Fitting a minibinder to the helical face of an antitoxin

How does a small protein cover a surface where oily side chains lie among charged ones? Burying nonpolar groups is usually favorable, but taking water away from a charge has a cost unless a partner replaces it. This mostly helical site, on an antitoxin from the Bacteroidota/Chlorobiota group, poses that problem to an 83-residue minibinder.

The target sequence, which may be one domain of the protein: MNPDIKTWLYDILQSINEIDSYYVDRPRIFADYQNDIMIKRAIERNIEIIGEAVNRILKEDKDFQINNARQIIGTRNRIIHGYDRVSDDMIWSIVINHLPKLKIEVEQLLGE

The starting binder: GEDIYENLTEEEKERFAKIALEVLEKFGFKPYDGSELLAAHLVRAVLNGDEEMLEILQWFLGYSEEEMEEVVKEVKKRLKAAQ

Predicted starting complex, target first:
């Protein structure tokens, strides 16, 4: 595997693990997320880091097989550009539905 | 009007969100705390014909264009039957 791609895969995994660390000893409750501006900003920043890492991987190898990665890039772009139609529950869906799938995939890619 | 969703009572909004959530579950969505709000955005977009919001929701749900078309069609059908 290209060593730059491997580095960016580790960056993705690190950012997902950072988000997971916010919930080691507490449940994943939407209202708590919605009412905690520090957590909201931390999650948004980690999604941005993940999207940038995916973007760098695909610029290096446009045919690199990483499922659901383009949804994360689209989410990052909408966060960065301040798209006013993106709500807290939409970001939360990335955390609950998409990041666990991406984590498993990245772990498998790195276990080679 | 285009503000069909805003004319619903809060009880109707809750009922319609549950219907939409049931449709999403049939397409592989796993409900979580707060998912009813995402379902409410889908109801609003369907009732008001908001194509831009439907594209946004497709991105966040991770659905193909074909899957999203089927979801929208089924939600429309069930909401009409529930009125």
């Amino acid at each position: 595997m290209n060593p730059d791609i491997k580095t960016w895969l580790y960056d993705i995994l690190q950012s997902i693990n950072e988000i997971d660390s916010y919930y080691v000893d507490r449940p994943r409750i939407f209202a708590d997320y919605q009412n905690d501006i520090m957590i909201k900003r931390a999650i948004e920043r980690n999604i941005e880091i993940i999207g940038e890492a995916v973007n760098r991987i695909l610029k290096e190898d446009k045919d690199f097989q990483i499922n659901n990665a383009r949804q994360i890039i689209g989410t990052r772009n909408r966060i960065i550009h301040g798209y006013d139609r993106v709500s807290d529950d939409m970001i939360w869906s990335i955390v609950i539905n998409h990041l666990p799938k991406l984590k498993i995939e990245v772990e498998q890619l790195l276990g080679e | 009007g285009e503000d069909i969703y805003e004319n619903l009572t809060e009880e109707e909004k809750e009922r319609f969100a549950k219907i939409a959530l049931e449709v999403l579950e049939k397409f592989g969505f796993k409900p979580y705390d707060g998912s009813e709000l995402l379902a409410a955005h889908l109801v609003r977009a369907v009732l008001n014909g908001d194509e831009e919001m439907l594209e946004i929701l497709q991105w966040f749900l991770g659905y193909s264009e074909e899957e999203m078309e089927e979801v929208v069609k089924e939600v429309k059908k069930r909401l009409k039957a529930a009125q």

All structures and outcomes here come from computational prediction, and none has been measured in a laboratory.

At the start, a binder loop lays Tyr32 against target Trp92, Ser93 and Ile96. The binder's helix 2 meets target Asp89, while helix 3 reaches target Arg78, Arg85 and Met90. Every mutation is in the binder, and each mutant is built on and compared with the running best, initially the starting design.

What happens on changing Tyr32 to Asn in that loop?

Result: Predicted binding is weaker. The mutant cannot be placed reliably on the target, but a small amide is probably a poor substitute for the ring that covers target Trp92 and Ile96.

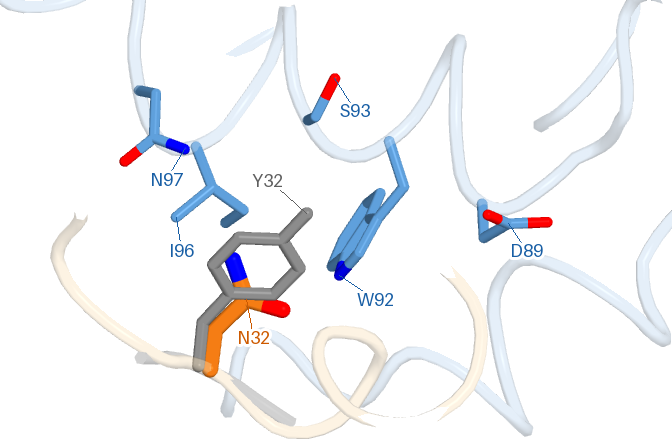
Tyr32 to Asn, overlaid on the earlier pose, with the old side chain gray, the new one orange and target residues, including Trp92 and Ile96, blue. Here and below, any dashes link polar atoms that lie close in one sampled model; some don't hold up in repeat predictions, and the text doesn't count them.

How about Gly34 to Ile in the same loop, together with Met53 to His in helix 3?

Result: This mutant ranks far worse, and its position is uncertain. Gly34 only grazes target Phe30 and Asp89, while Met53 rests on target Arg85 and Met90. Isoleucine may strain the loop, or histidine may fit less well than flexible methionine, but the effects cannot be separated.

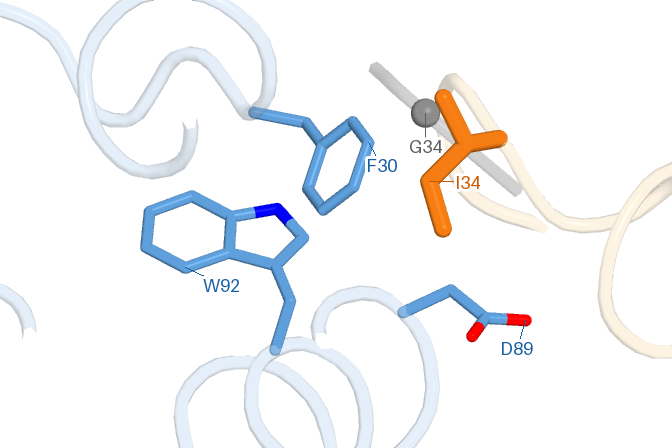
Gly34 to Ile, near target Phe30, Asp89 and Trp92.

What does Leu57 to His do in helix 3?

Result: It gives a poorer predicted binder with no dependable placement. Leu57 just brushes target Met90, so the contacts explain little. A polar ring might disturb the binder's own packing.

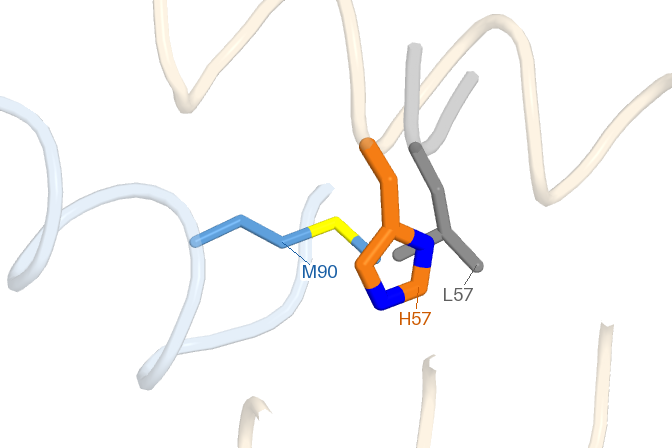
Leu57 to His, beside target Met90.

And Glu52 to His, earlier in that helix?

Result: The mutant is predicted to bind more weakly. Glu52 forms a hydrogen bond with target Tyr83 and a salt bridge, a pairing of opposite charges, with target Arg85. The new arrangement is unresolved, but a mostly neutral histidine is unlikely to replace that attraction.

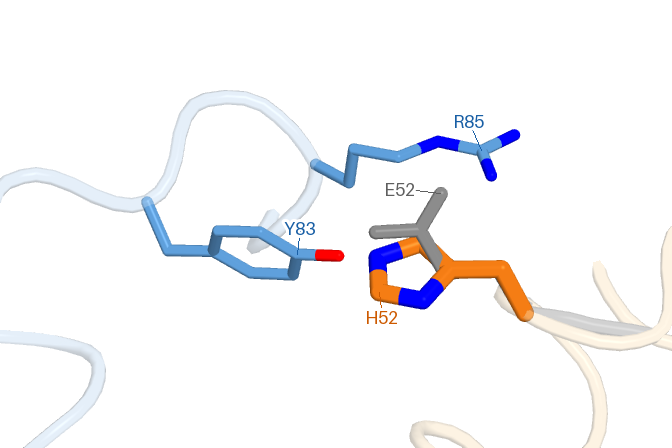
Glu52 to His, overlaid on the earlier pose, with target Tyr83 and Arg85.

What follows from Gly62 to Tyr, in the loop after helix 3?

Result: Predicted binding is much stronger, and this becomes the running best. Glycine hardly reaches target Gln71 and His98, whereas tyrosine lies against both, plus Asn68 and Ile72. Covering this surface plausibly drives the gain, although contacts also shift elsewhere. Binder Phe29 and Lys30 now engage target Asn97, while binder Asp33 loses its hydrogen bonds and Glu52 loses its bond to target Tyr83.

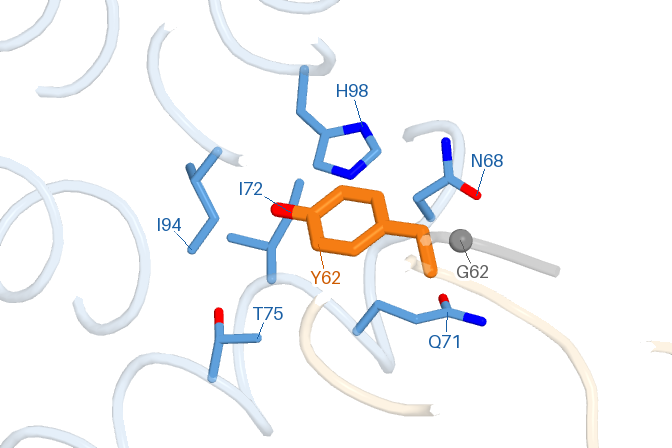
Gly62 to Tyr, among target Asn68, Gln71, Ile72 and His98.

With Tyr62 in place, what of Leu38 to Lys in helix 2 and Trp59 to Asn in helix 3?

Result: The pair ranks far worse. Lys38 gives up leucine's contact with target Met90 and hydrogen-bonds to target Ser93. Trp59 spans target Arg70, Gln71, Gly74 and Arg78, of which asparagine keeps only Gly74. Either loss of packing could be responsible.

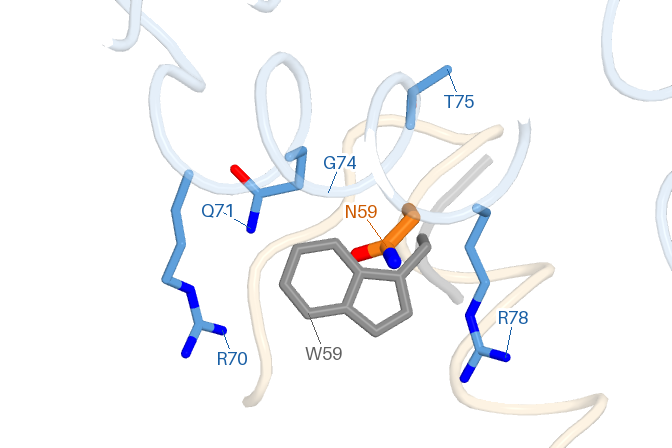
Trp59 to Asn, facing target Arg70, Gln71, Gly74 and Arg78.

What if Met53 to Tyr is combined with Tyr62 to Gly?

Result: This is a much poorer predicted binder, with no trustworthy model of the complex. Removing the ring from target Gln71 and His98 presumably undoes the earlier gain. Whether target Arg85 and Met90 can accommodate tyrosine in place of binder Met53 remains open.

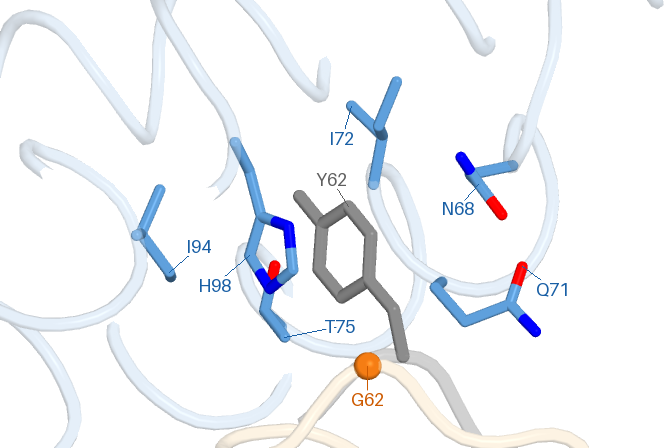
Tyr62 to Gly, overlaid on the earlier pose, with target Asn68, Gln71, Ile72 and His98.

How does Trp59 to Asp fare alone?

Result: It is predicted to bind more tightly, so Asp59 joins Tyr62 in the running best. Aspartate gives up tryptophan's reach to target Arg70 and Gln71, but stays against Gly74 and forms a salt bridge with Arg78. Binder Ile56 also moves its packing from target Met90 to Arg78. A complementary charge, which the similarly sized asparagine lacks, appears to be worth more here than a broad ring.

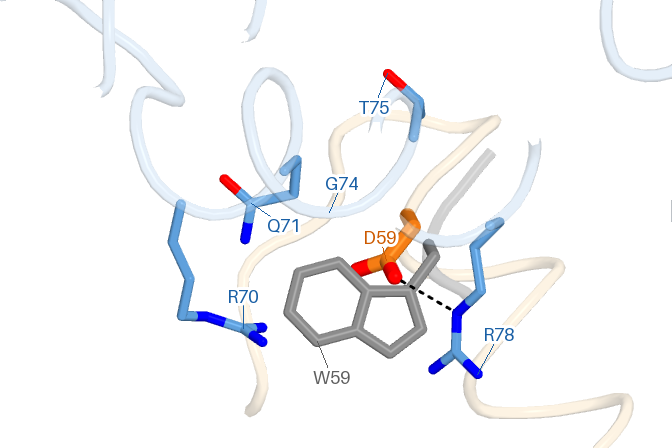
Trp59 to Asp, facing target Arg70, Gln71, Gly74 and Arg78.

What comes of changing both loops, with Tyr32 to Trp and Tyr62 to Thr?

Result: The mutant ranks better, and both mutations are carried forward. Trp32 keeps tyrosine's packing and extends it to target Phe30 and Asp89, though a hydrogen bond to the Asp89 backbone goes. Binder Asp33 settles against target Ile29 and Phe30. Thr62 leaves target Ile72 and Ile94 but stays on Asn68, Gln71 and His98, adding a hydrogen bond to His98. The wider ring, the new bond or both could explain the gain.

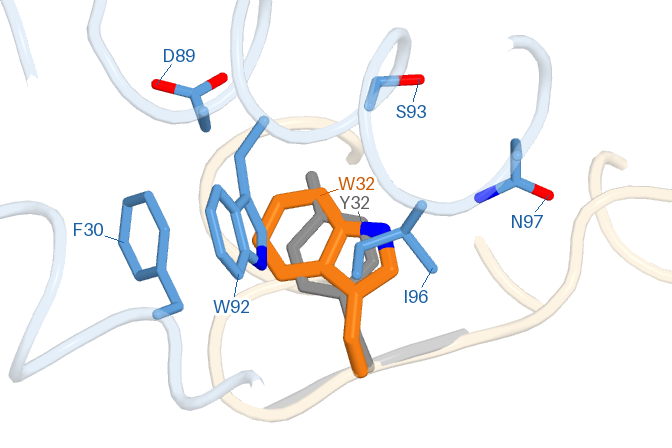
Tyr32 to Trp, among target Phe30, Asp89, Trp92, Ser93 and Ile96.

What is the effect of Asp50 to Glu, in the loop before helix 3?

Result: Predicted binding is about the same, and Asp50 stays. The longer acid loses the salt bridge to target Arg85 and finds no lasting partner, and binder Met53 also slips off Arg85. This bridge seems to contribute little.

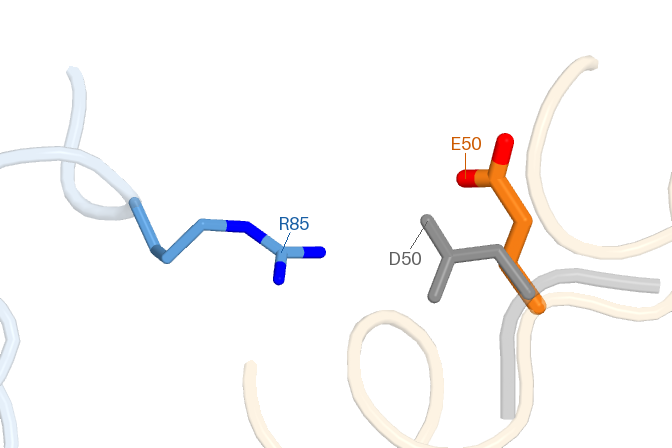
Asp50 to Glu, near target Arg85.

What about Leu38 to Ala in helix 2?

Result: Weaker binding is predicted. The backbone hydrogen bond to target Asp89 survives, but leucine's packing against target Asp89 and Met90 does not. With no other mutation present, this suggests that the side chain's nonpolar bulk matters.

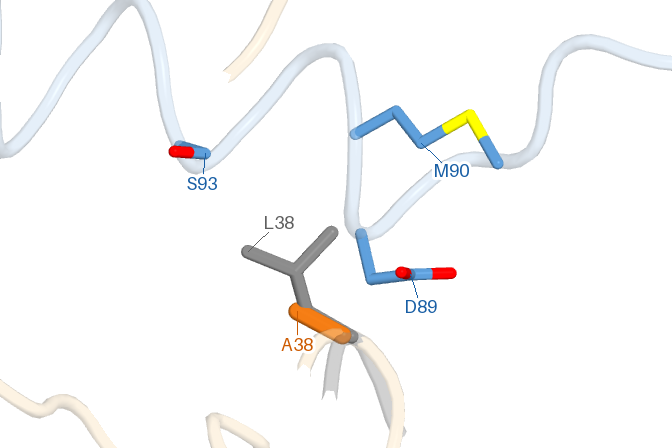
Leu38 to Ala, beside target Asp89, Met90 and Ser93.

How do the loop mutations Trp32 to Phe and Thr62 to Phe compare with the running best?

Result: Together they rank about level with it and are not kept. Phe32 holds tryptophan's contacts except target Asp89. Phe62 trades the hydrogen bond to target His98 for packing against target Ile72 and Ile94, while the backbone of binder Leu61 bonds to His98. These exchanges may roughly cancel.

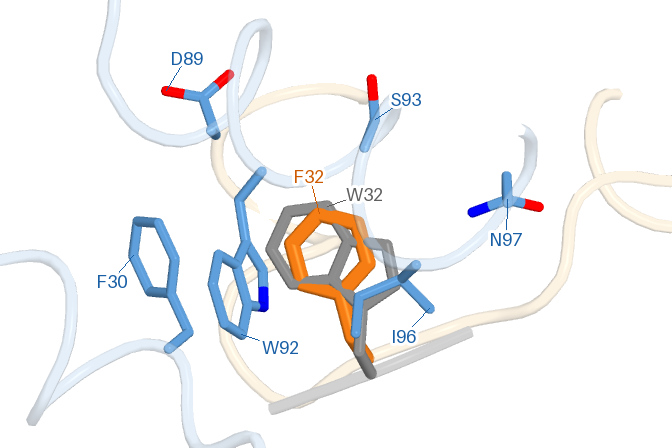
Trp32 to Phe, among target Phe30, Asp89, Trp92 and Ile96.

What if Asp50 to Ala removes that position's charge?

Result: The ranking is essentially unchanged, so the running best stands. The bridge to target Arg85 disappears, as does the packing of binder Met53 against target Arg85 and Met90. As with glutamate, the bridge looks dispensable, perhaps because binder Glu52 still pairs with that arginine.

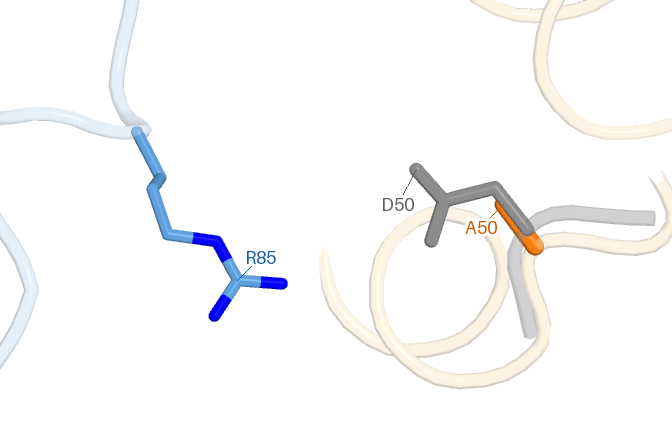
Asp50 to Ala, near target Arg85.

How does Leu38 to Lys behave alongside Ser64 to Glu, in the loop after helix 3?

Result: Predicted binding is much weaker. Lys38 again leaves target Met90 for Ser93, while either residue at binder position 64 merely skims target Asn68 and Gln71. Both mutants containing Lys38 rank far worse, which casts suspicion on a charge replacing leucine's nonpolar contact, although neither isolates it.

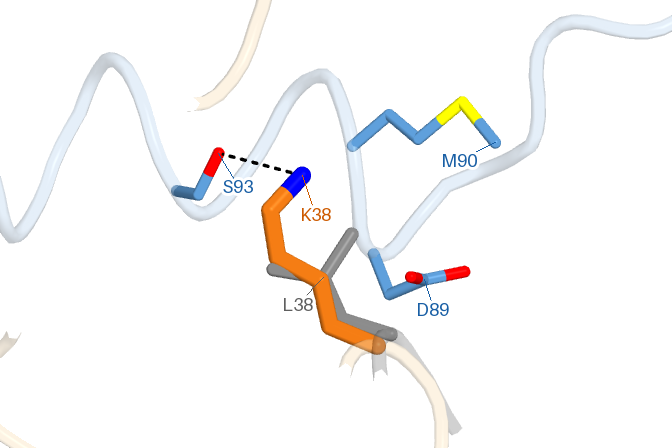
Leu38 to Lys, beside target Asp89, Met90 and Ser93.

What does Trp32 to Phe do by itself?

Result: It makes a comparable predicted binder, and Trp32 remains. The smaller ring loses target Asp89 but still covers Phe30, Trp92, Ser93 and Ile96, which appears sufficient. Binder Thr62 also loses its hydrogen bond to target His98 without evident cost.

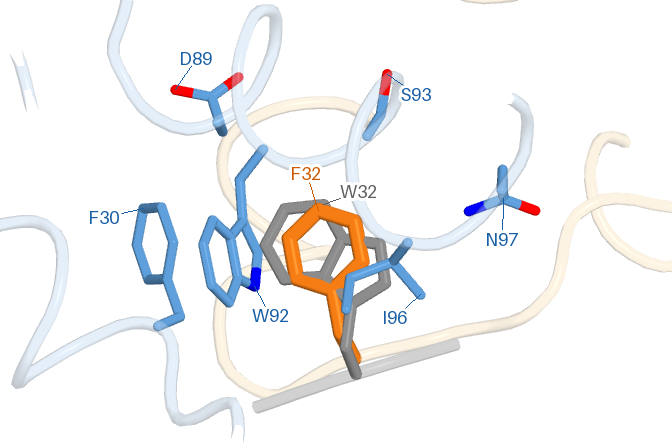
Trp32 to Phe, with target Phe30, Trp92, Ser93 and Ile96.

What about Lys30 to Asn with Tyr63 to Ser, both in loops?

Result: The mutant is predicted to bind far more weakly. Binder position 30 loses its backbone hydrogen bond to target Asn97. Tyr63 has only glancing contact with target Gln71, whereas Ser63 bonds to target Asn68, yet neighboring Thr62 loses its packing against target Gln71 and its bond to His98. Either original residue may help hold its loop in shape.

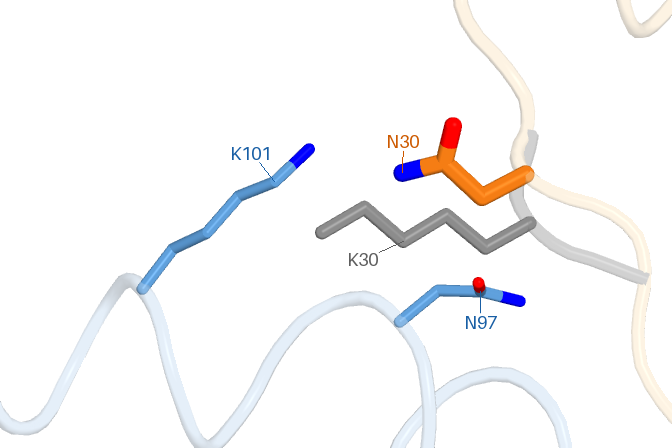
Lys30 to Asn, near target Asn97 and Lys101.

What happens with Phe60 to Val in helix 3?

Result: It ranks far worse. Phenylalanine nestles among target Thr75, Arg78, Val86, Met90, Ile91 and Ile94, but valine reaches only Met90. Binder Leu38, Ile56 and Leu57 lose contacts too. Valine is hydrophobic, but probably too short to fill this largely nonpolar pocket.

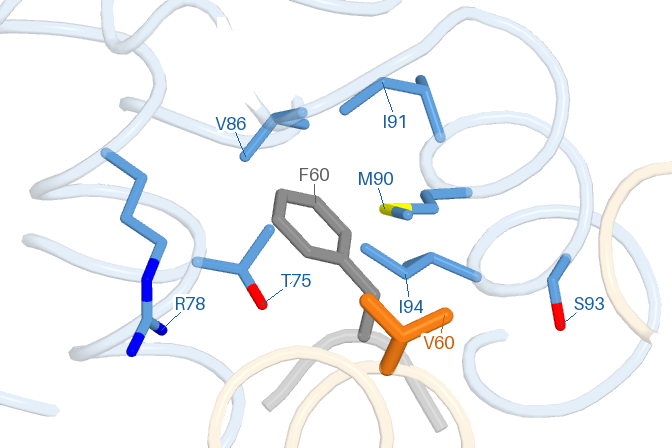
Phe60 to Val, among target Thr75, Val86, Met90, Ile91 and Ile94.

How does Trp32 to Phe combine with Leu38 to Ile?

Result: Predicted binding holds roughly steady, and neither mutation is kept. Phe32 again loses target Asp89, while Ile38 reproduces leucine's backbone bond and its packing against target Asp89 and Met90. Unlike alanine or lysine, isoleucine seems to supply the nonpolar bulk this position needs.

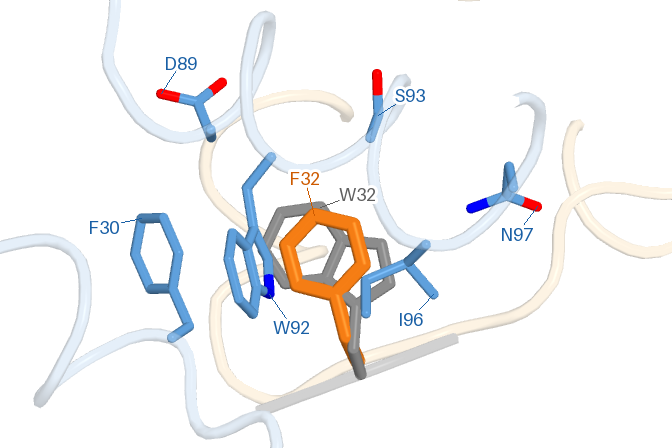
Trp32 to Phe, beside target Phe30, Asp89, Trp92 and Ile96.

The best design overall carries Tyr32 to Trp, Trp59 to Asp and Gly62 to Thr. It ranks far better than the start, and its interface is predicted with confidence.

Its sequence: GEDIYENLTEEEKERFAKIALEVLEKFGFKPWDGSELLAAHLVRAVLNGDEEMLEILQDFLTYSEEEMEEVVKEVKKRLKAAQ

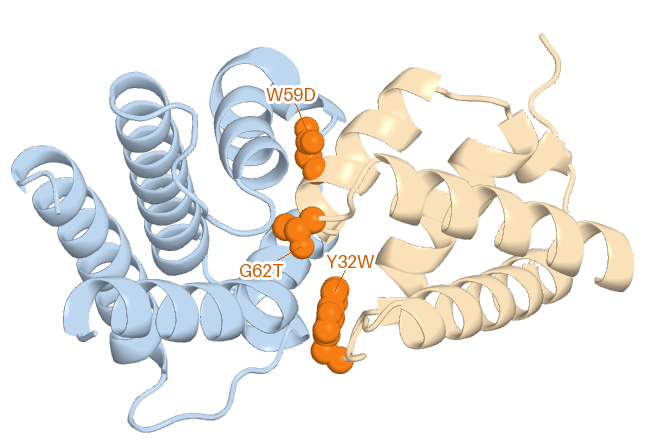
The whole final complex, with the target pale blue, the binder pale orange and the side chains that differ from the start as orange spheres.

What, then, does this target want? The predictions favor a nonpolar center, with binder Phe60 in the pocket around target Met90, Ile91 and Ile94, and leucine or isoleucine at binder position 38 against Met90. They favor an aromatic ring at binder position 32 over target Trp92 and Ile96, where tryptophan and phenylalanine rank alike. Binder position 62 does best with a side chain that reaches target Asn68, Gln71 and His98, as threonine, phenylalanine and tyrosine do.

Around that center, the predictions favor binder Asp59 opposite target Arg78 and binder Glu52 opposite target Arg85, while the acid at binder position 50 is optional. In the binder, they argue against shrinking positions 32, 38 or 60 to small residues, leaving glycine at 62, or placing histidine at 52 or 57. Lysine at 38 and the changes at 30, 34, 53, 63 and 64 also call for caution, though they are seen only in combination.